# Substitutions in a minibinder against protein Jag

The target is protein Jag from *Bacillus coahuilensis*.

Target sequence: MEKKERLAELVVDYLHGIMKELGVEGTTHIEETPGNMVISLTTNESKGLLAKNGQALYAVEQLLQAKINHHSERFMTCEFDVNRWKENRRKKVEELARSSADKALELNRKVYLDPLPPLERKWVHHALTGRVDIETTSEGKDPRRFVIIKPTSLNS

Starting binder and first baseline: QDDEKAKKEEKDEFDRAFRRITARIIKEGKREMKREEEKAKKKGDHDGVKKVKEKFIMRALTEIAEQFKQLLKELEADKRRIREEQ

Folding the sequences together gives this model.
């Protein structure tokens, strides 16, 4: 058995074991690309994983990442998703970013977003990268780290 | 050779410790889930009964992830301390 196939199998078995103990039934799919592993769970029992904007989903992602790092000499990143939730979440976060930028310009003041996990803060920054009239920064410490969106006109 | 044996023993010990932590968190969470379910039933809070399992899953996974991070942090600190003592 190839070494990378053994790692993916170890990660899937680990995830399955935890989900079984929690009473979450579902199907797991893995896609591996160079340096990255994407793990997807399909389940009808997703609400506990997706509550509070995916708090538990991101916790599982951190856990799987740590498990990979503990068992692998090779650097590999890990992404975890449930029922393709992240695609719709990204669209919502990007819309929030754009509407908040528009509001910041309209009112000529800073707009403070609620705390977001690192991936989602990255989505906000990326969504606004092409806006020359807007500047974004992240402040605070996780899990309370948040994005500030402000008009560049305020930089004086 | 001796480094590889030490690495394997470290991984095995870590896995055993983590399995014990995970089992404890889930067991305690199931007890809390049962208490919350009974409390919601006595109040006739049908929405509360539905949300008990969702809350258990979220809390358990969050705590498991936090404890895993803490265990890795302690392991790395011990490694650094041993190297500095040499």
């Amino acid at each position: 058995m190839e070494k990378k196939e053994r790692l993916a199998e170890l990660v899937v078995d680990y995830l399955h074991g935890i989900m079984k103990e929690l009473g979450v039934e579902g199907t797991t799919h893995i896609e591996e690309t160079p340096g990255n592993m994407v793990i997807s769970l399909t389940t009808n029992e997703s609400k506990g994983l997706l509550a509070k904007n995916g708090q538990a989903l991101y916790a599982v992602e951190q856990l799987l990442q740590a498990k990979i790092n503990h068992h692998s000499e090779r650097f590999m990143t890990c992404e975890f998703d449930v029922n393709r939730w992240k695609e719709n979440r990204r669209k919502k976060v990007e819309e929030l970013a754009r509407s908040s930028a528009d509001k910041a310009l309209e009112l000529n003041r800073k707009v403070y977003l609620d705390p977001l996990p690192p991936l989602e803060r990255k989505w906000v920054h990326h969504a606004l990268t092409g806006r020359v009239d807007i500047e974004t920064t992240s402040e605070g410490k996780d899990p309370r780290r948040f994005v500030i969106i402000k008009p560049t006109s305020l930089n004086s | 050779q001796d480094d590889e044996k030490a690495k394997k023993e470290e991984k095995d010990e870590f896995d055993r410790a983590f399995r014990r932590i995970t089992a404890r968190i889930i067991k305690e969470g199931k007890r809390e889930m049962k208490r919350e379910e009974e409390k919601a039933k006595k109040k006739g809070d049908h929405d509360g009964v539905k949300k008990v399992k969702e809350k258990f899953i979220m809390r358990a996974l969050t705590e498991i992830a936090e404890q895993f991070k803490q265990l890795l942090k302690e392991l790395e600190a011990d490694k650094r301390r041993i190297r500095e003592e040499q």

All structures and binding outcomes here are predictions, untested by experiment.

## K53I and F56L

Binder Lys53 forms a salt bridge with target Glu45 and a hydrogen bond to the Gly23 backbone, while binder Phe56 rests on target Leu22. Together, K53I and F56L are predicted to diminish binding sharply. No reliable complex emerges, possibly because isoleucine cannot make the polar contacts and leucine covers less surface.

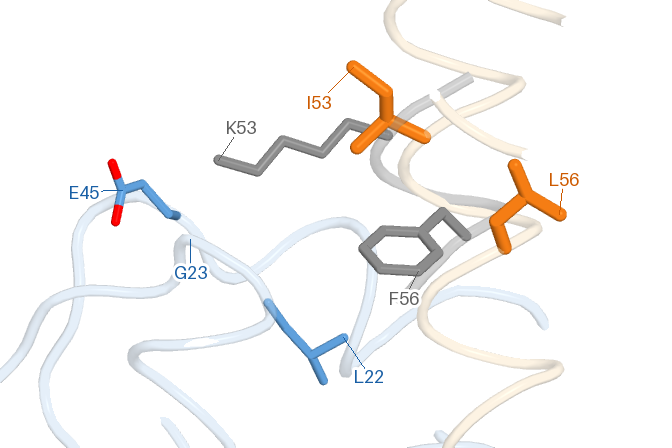
K53I and F56L near target Leu22, Gly23 and Glu45, with old side chains gray, new ones orange and target residues blue. In every panel, a dashed line is a polar contact in that particular model; only those that persist from model to model count as bonds in the text.

## K30H and T62W

Binder Lys30 grazes target Glu21, and Thr62 grazes target Gln55 and Ala59. Changing them to histidine and tryptophan is predicted to be deleterious. His30 makes no stable contact, and Trp62 remains marginal despite its size. These small changes do not explain the decline.

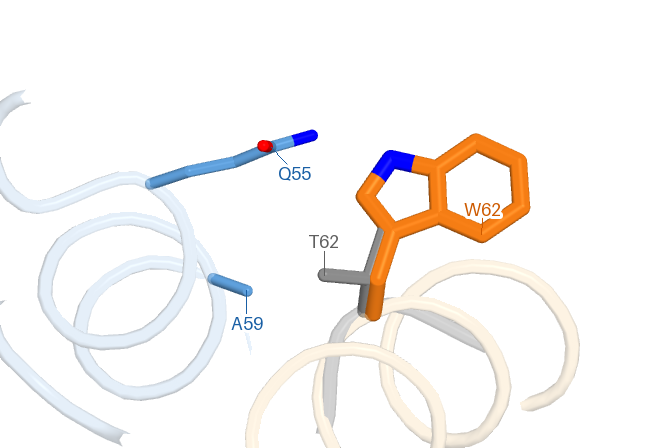
T62W beside target Gln55 and Ala59.

## I57M and A65L

Binder Ile57 sits against target Leu22, Val24 and Gly48, and Ala65 against target Ala59. The I57M/A65L candidate is predicted to diminish binding. Met57 trades target Val24 for Leu49 and Ala56, while Leu65 meets target Gln62 and Leu63. Contacts elsewhere disappear, including the salt bridge to target Glu45, suggesting that the longer side chains shift the binder.

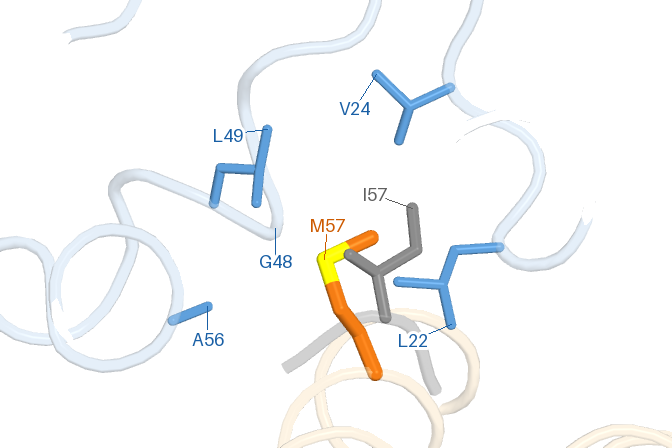
I57M among target Leu22, Val24, Gly48, Leu49 and Ala56.

## T62H, I64D and K69S

Binder Ile64 lies on target Leu63, whereas Thr62 only brushes target Gln55 and Ala59, and Lys69 brushes target Gln62. The three substitutions are predicted to be strongly deleterious, leaving no dependable binding mode. The cost of burying a charged aspartate against leucine is a plausible cause, though it is not tested alone.

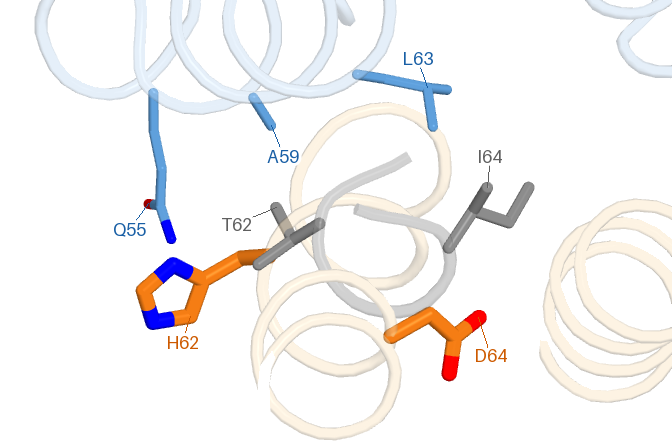
I64D and T62H laid onto the baseline pose, near target Gln55, Ala59 and Leu63.

## F14T and D15H

Binder Phe14 contacts target His70, and Asp15 pairs with target Lys67 while hydrogen bonding to His71. Substituting threonine and histidine is predicted to be neutral, so the baseline stands. Thr14 still reaches His70, now joined by binder Leu72, and His15 hydrogen bonds to Lys67. An aromatic ring at position 14 appears dispensable.

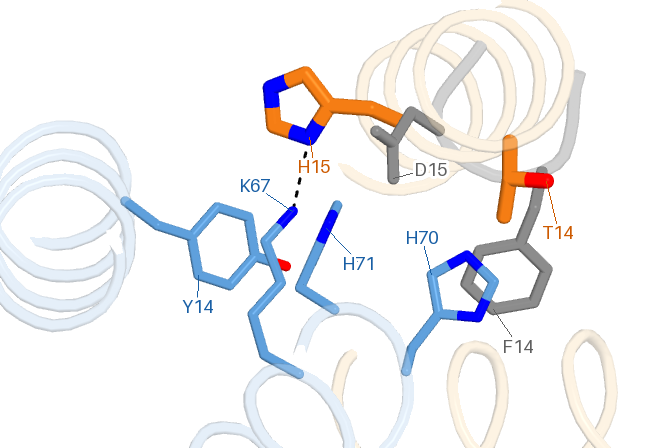
D15H and F14T with target Tyr14, Lys67, His70 and His71.

## E54Y and T62R

This candidate replaces binder Glu54, which lies along target Lys47 and Gly48, and Thr62, at the fringe of target Gln55 and Ala59. Predicted binding is essentially unchanged. Tyr54 additionally reaches target Ala51, and Arg62 hydrogen bonds to Gln55, so extra contacts need not bring a gain.

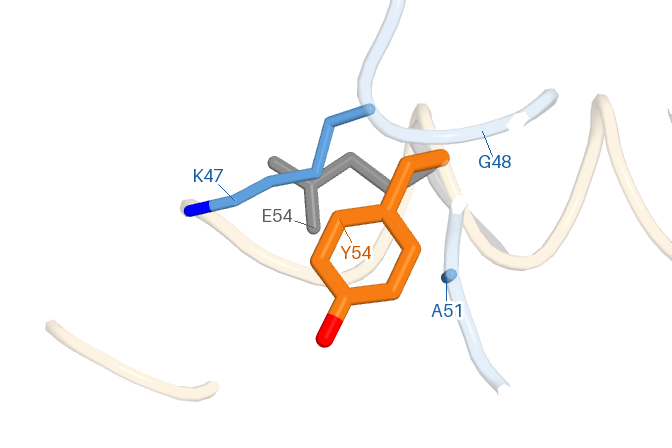
E54Y beside target Lys47, Gly48 and Ala51.

## F18I, K53T and E54L

Binder Phe18 touches target Tyr14 and Leu63, Lys53 engages target Gly23 and Glu45, and Glu54 meets target Lys47 and Gly48. This combination is predicted to diminish binding. Leu54 keeps the old contacts, but Ile18 loses Leu63 and Thr53 disengages. The shorter side chains at 18 and 53 probably lack the necessary reach.

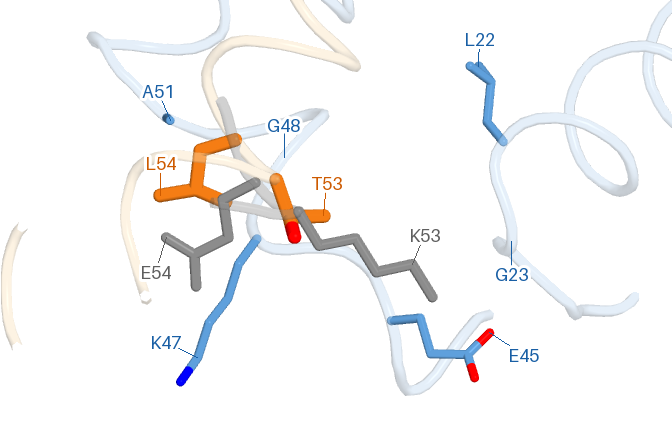
E54L and K53T near target Leu22, Gly23, Glu45, Lys47, Gly48 and Ala51.

## D15L and K53R

Binder Asp15 bonds to target Lys67 and His71, and Lys53 to target Glu45 and Gly23. A deleterious effect is predicted for D15L with K53R. Arg53 preserves the salt bridge but leaves Gly23, while Leu15 merely leans on target His70. Lost polar contacts at either site could be responsible.

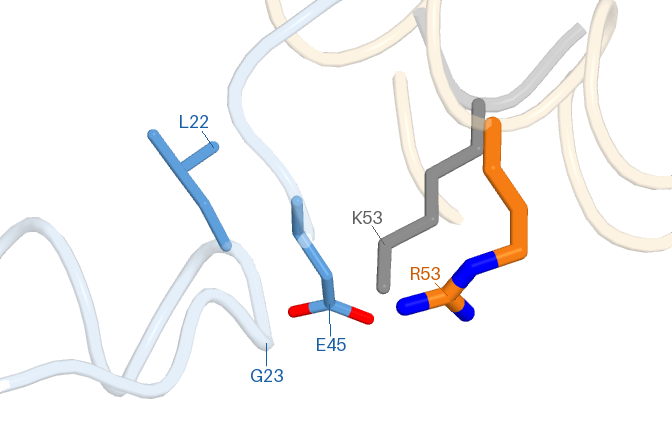
K53R with target Leu22, Gly23 and Glu45.

## F14H, F18V and I57W

These substitutions alter binder Phe14 (on target His70), Phe18 (on target Tyr14 and Leu63) and Ile57 (on target Leu22, Val24 and Gly48). They are predicted to diminish binding greatly, and the binder cannot be placed with confidence. Tryptophan may overfill the space at 57, although losing the phenylalanines could contribute.

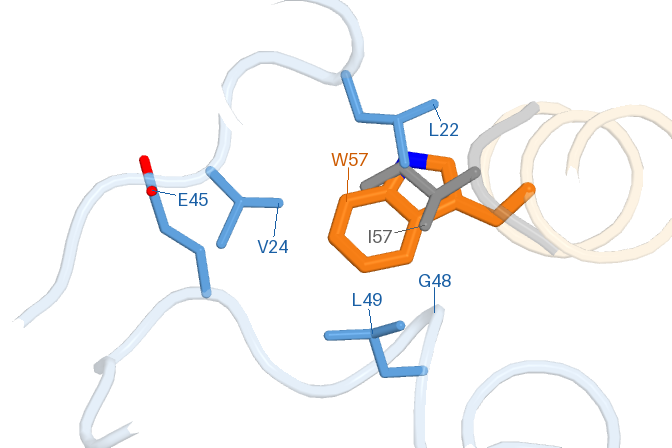
I57W among target Leu22, Val24, Glu45, Gly48 and Leu49.

## F14V and F18Q

In the baseline, still the starting binder, Phe14 covers target His70 and Phe18 spans target Tyr14 and Leu63. Valine and glutamine in their places are predicted to boost binding, and this candidate becomes the baseline. Val14 retains His70, Gln18 hydrogen bonds to target Tyr14 and Lys67, and binder Ala65 picks up Leu63. An amide likely suits the tyrosine hydroxyl and lysine amine better than a phenyl ring does, but the two substitutions are not separated.

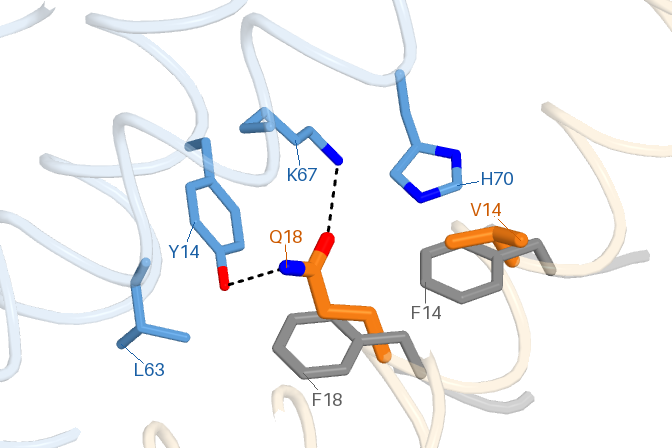
F18Q and F14V with target Tyr14, Leu63, Lys67 and His70.

## K11Q, E54D and E84A

Binder Lys11 lies against target His70 and His71, Glu54 touches target Lys47, and Glu84 has no lasting target contact. The candidate is predicted to be neutral and is not retained. Gln11 and Asp54 hydrogen bond to the target backbone at His70 and Gly48, respectively, perhaps only replacing bonds to water.

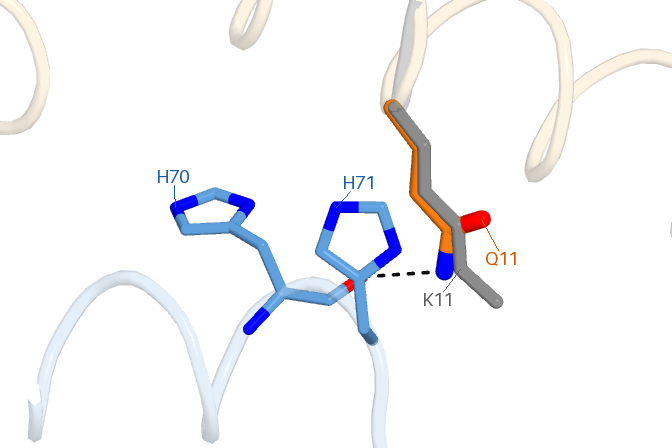
K11Q beside target His70 and His71.

## V14Y, I57Y and T62H

Aromatic rings replace binder Val14 (on target His70), Ile57 (on target Leu22, Val24 and Gly48) and Thr62 (skimming target Gln55, Ala56 and Ala59). The result is predicted to be severely deleterious, with no credible docked structure. Crowding at 57 is again a reasonable inference.

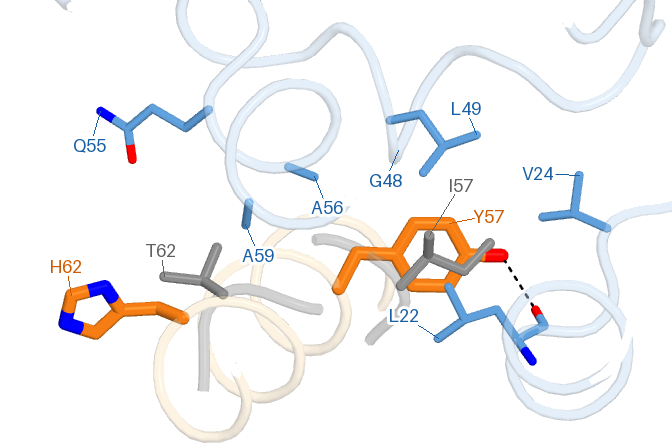
I57Y and T62H near target Leu22, Val24, Gly48, Leu49, Gln55, Ala56 and Ala59.

## L61W and A65Y

Binder Leu61 nestles among target Met19, Leu22, Leu49, Ala56 and Val60, and Ala65 touches target Ala59 and Leu63. Enlarging them to tryptophan and tyrosine is predicted to be neutral, leaving the baseline in place. Trp61 adds target Leu15, Ile18 and Leu63, and Tyr65 adds target Gln62. This hydrophobic region seems to accommodate bulk without rewarding it.

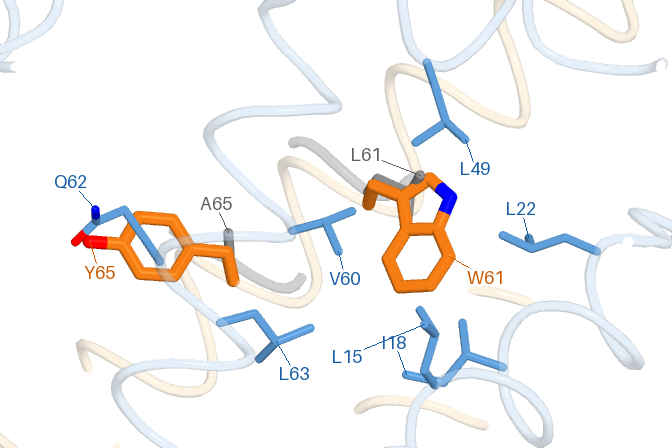
L61W and A65Y with target Leu15, Ile18, Leu22, Leu49, Val60, Gln62 and Leu63.

## D15G and I57W

Glycine replaces binder Asp15, the partner of target Lys67 and His71, and tryptophan replaces Ile57 beside target Leu22, Val24 and Gly48. Predicted binding diminishes steeply, and no trustworthy pose remains. This matches the earlier aromatic substitutions at 57, although glycine also removes a salt bridge and may destabilize the helix.

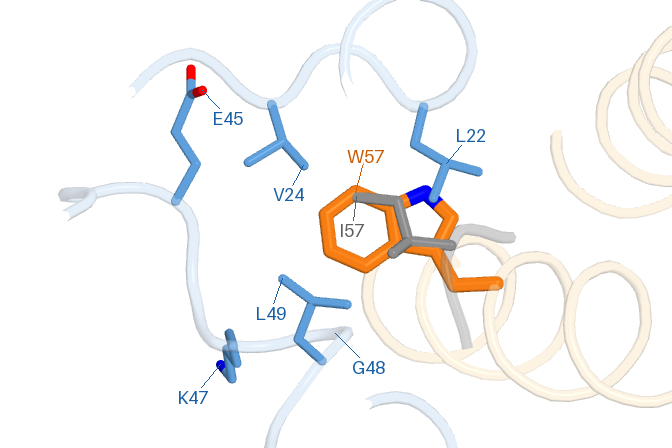
I57W near target Leu22, Val24, Glu45, Lys47, Gly48 and Leu49.

## K11Q, E13R and T62I

Binder Lys11 contacts target His70 and His71, Glu13 has no stable target partner, and Thr62 skims target Gln55, Ala56 and Ala59. These substitutions are predicted to be beneficial, and all enter the baseline. Gln11 hydrogen bonds to the His70 backbone, Arg13 stays unengaged, and Ile62 settles onto Gln55 and Ala56. Binder Met58 and Phe68 gain target Ala56 and Lys67, respectively. Since K11Q also appears in a neutral candidate, closer packing at 62 is a plausible but unproven explanation.

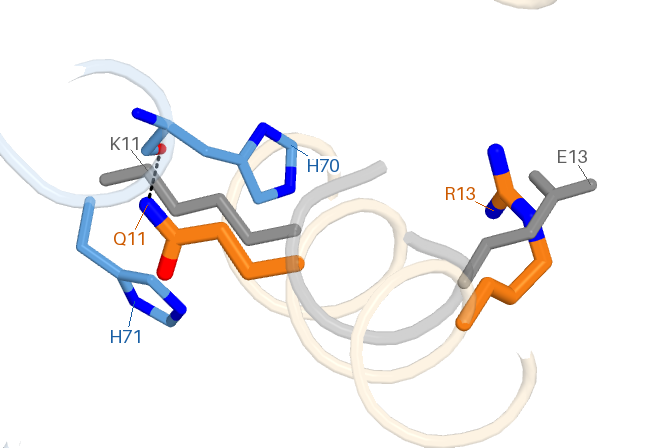
K11Q and E13R with target His70 and His71.

## E10T, E32K and K50Q

Binder Glu10 grazes target His70, while binder Glu32 and Lys50 make no persistent target contact. A neutral effect is predicted. None of the new residues engages the target, which probably explains this. Elsewhere, binder Lys30 gains a salt bridge to target Glu21, and Lys53 loses its hydrogen bond to target Gly23.

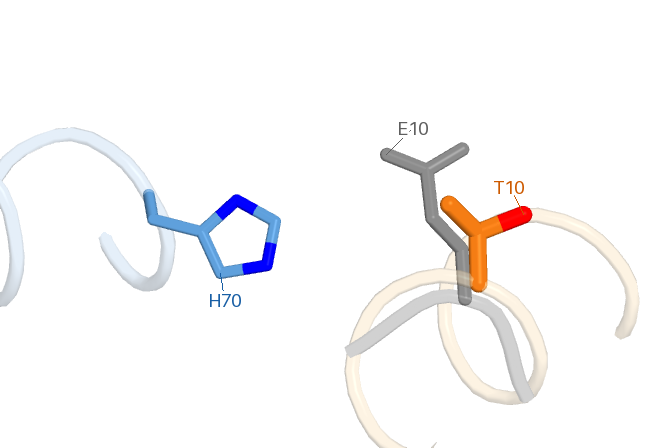
E10T near target His70.

## D2K, E10T and E54D

Binder Asp2 has no steady target partner, Glu10 brushes target His70, and Glu54 rests on target Lys47. This candidate is predicted to leave binding about the same. Lys2 and Thr10 are unengaged, Asp54 keeps Lys47, and binder Lys30 again pairs with target Glu21. The substituted sites appear peripheral.

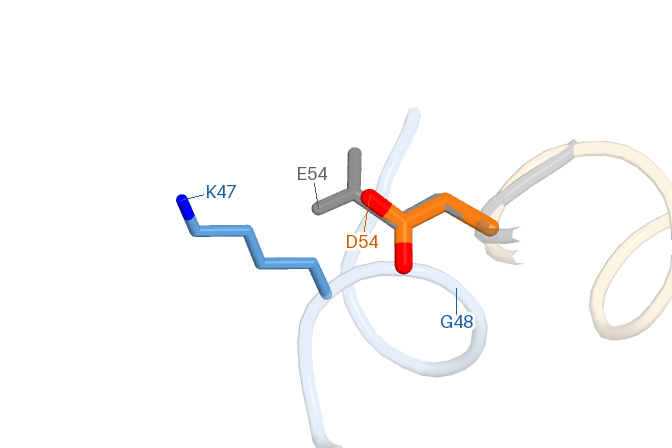
E54D beside target Lys47 and Gly48.

## The final design: K11Q, E13R, F14V, F18Q and T62I

The best design carries these five substitutions, which together are predicted to boost binding over the start.

Final sequence: QDDEKAKKEEQDRVDRAQRRITARIIKEGKREMKREEEKAKKKGDHDGVKKVKEKFIMRALIEIAEQFKQLLKELEADKRRIREEQ

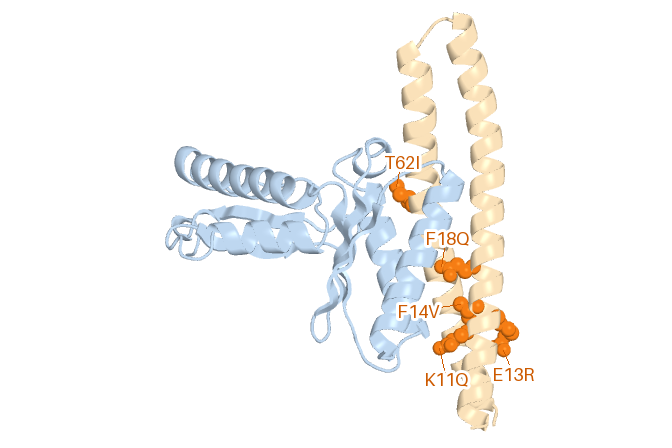
The final complex, with the target pale blue, the binder pale orange and substituted side chains as orange spheres.

The predictions favor a hydrophobic face on the binder's second helix. Phe56, Ile57, Met58, Leu61, Ile62, Ile64, Ala65 and Phe68 cover the target surface around Leu22, Leu49, Ala56 and Leu63. Binder position 57 fares best as isoleucine, whereas 61 and 65 jointly tolerate aromatics without gain.

Around this face, the predictions favor matched polar groups: binder Gln18 for target Tyr14 and Lys67, Asp15 or another hydrogen-bonding residue for Lys67, and Lys53 for target Glu45. A small side chain at binder position 14 suffices against target His70.

The changes to avoid, each inferred from combined substitutions, are aromatics at 57, a negative charge at 64, loss of polarity at 15 and replacement of Lys53.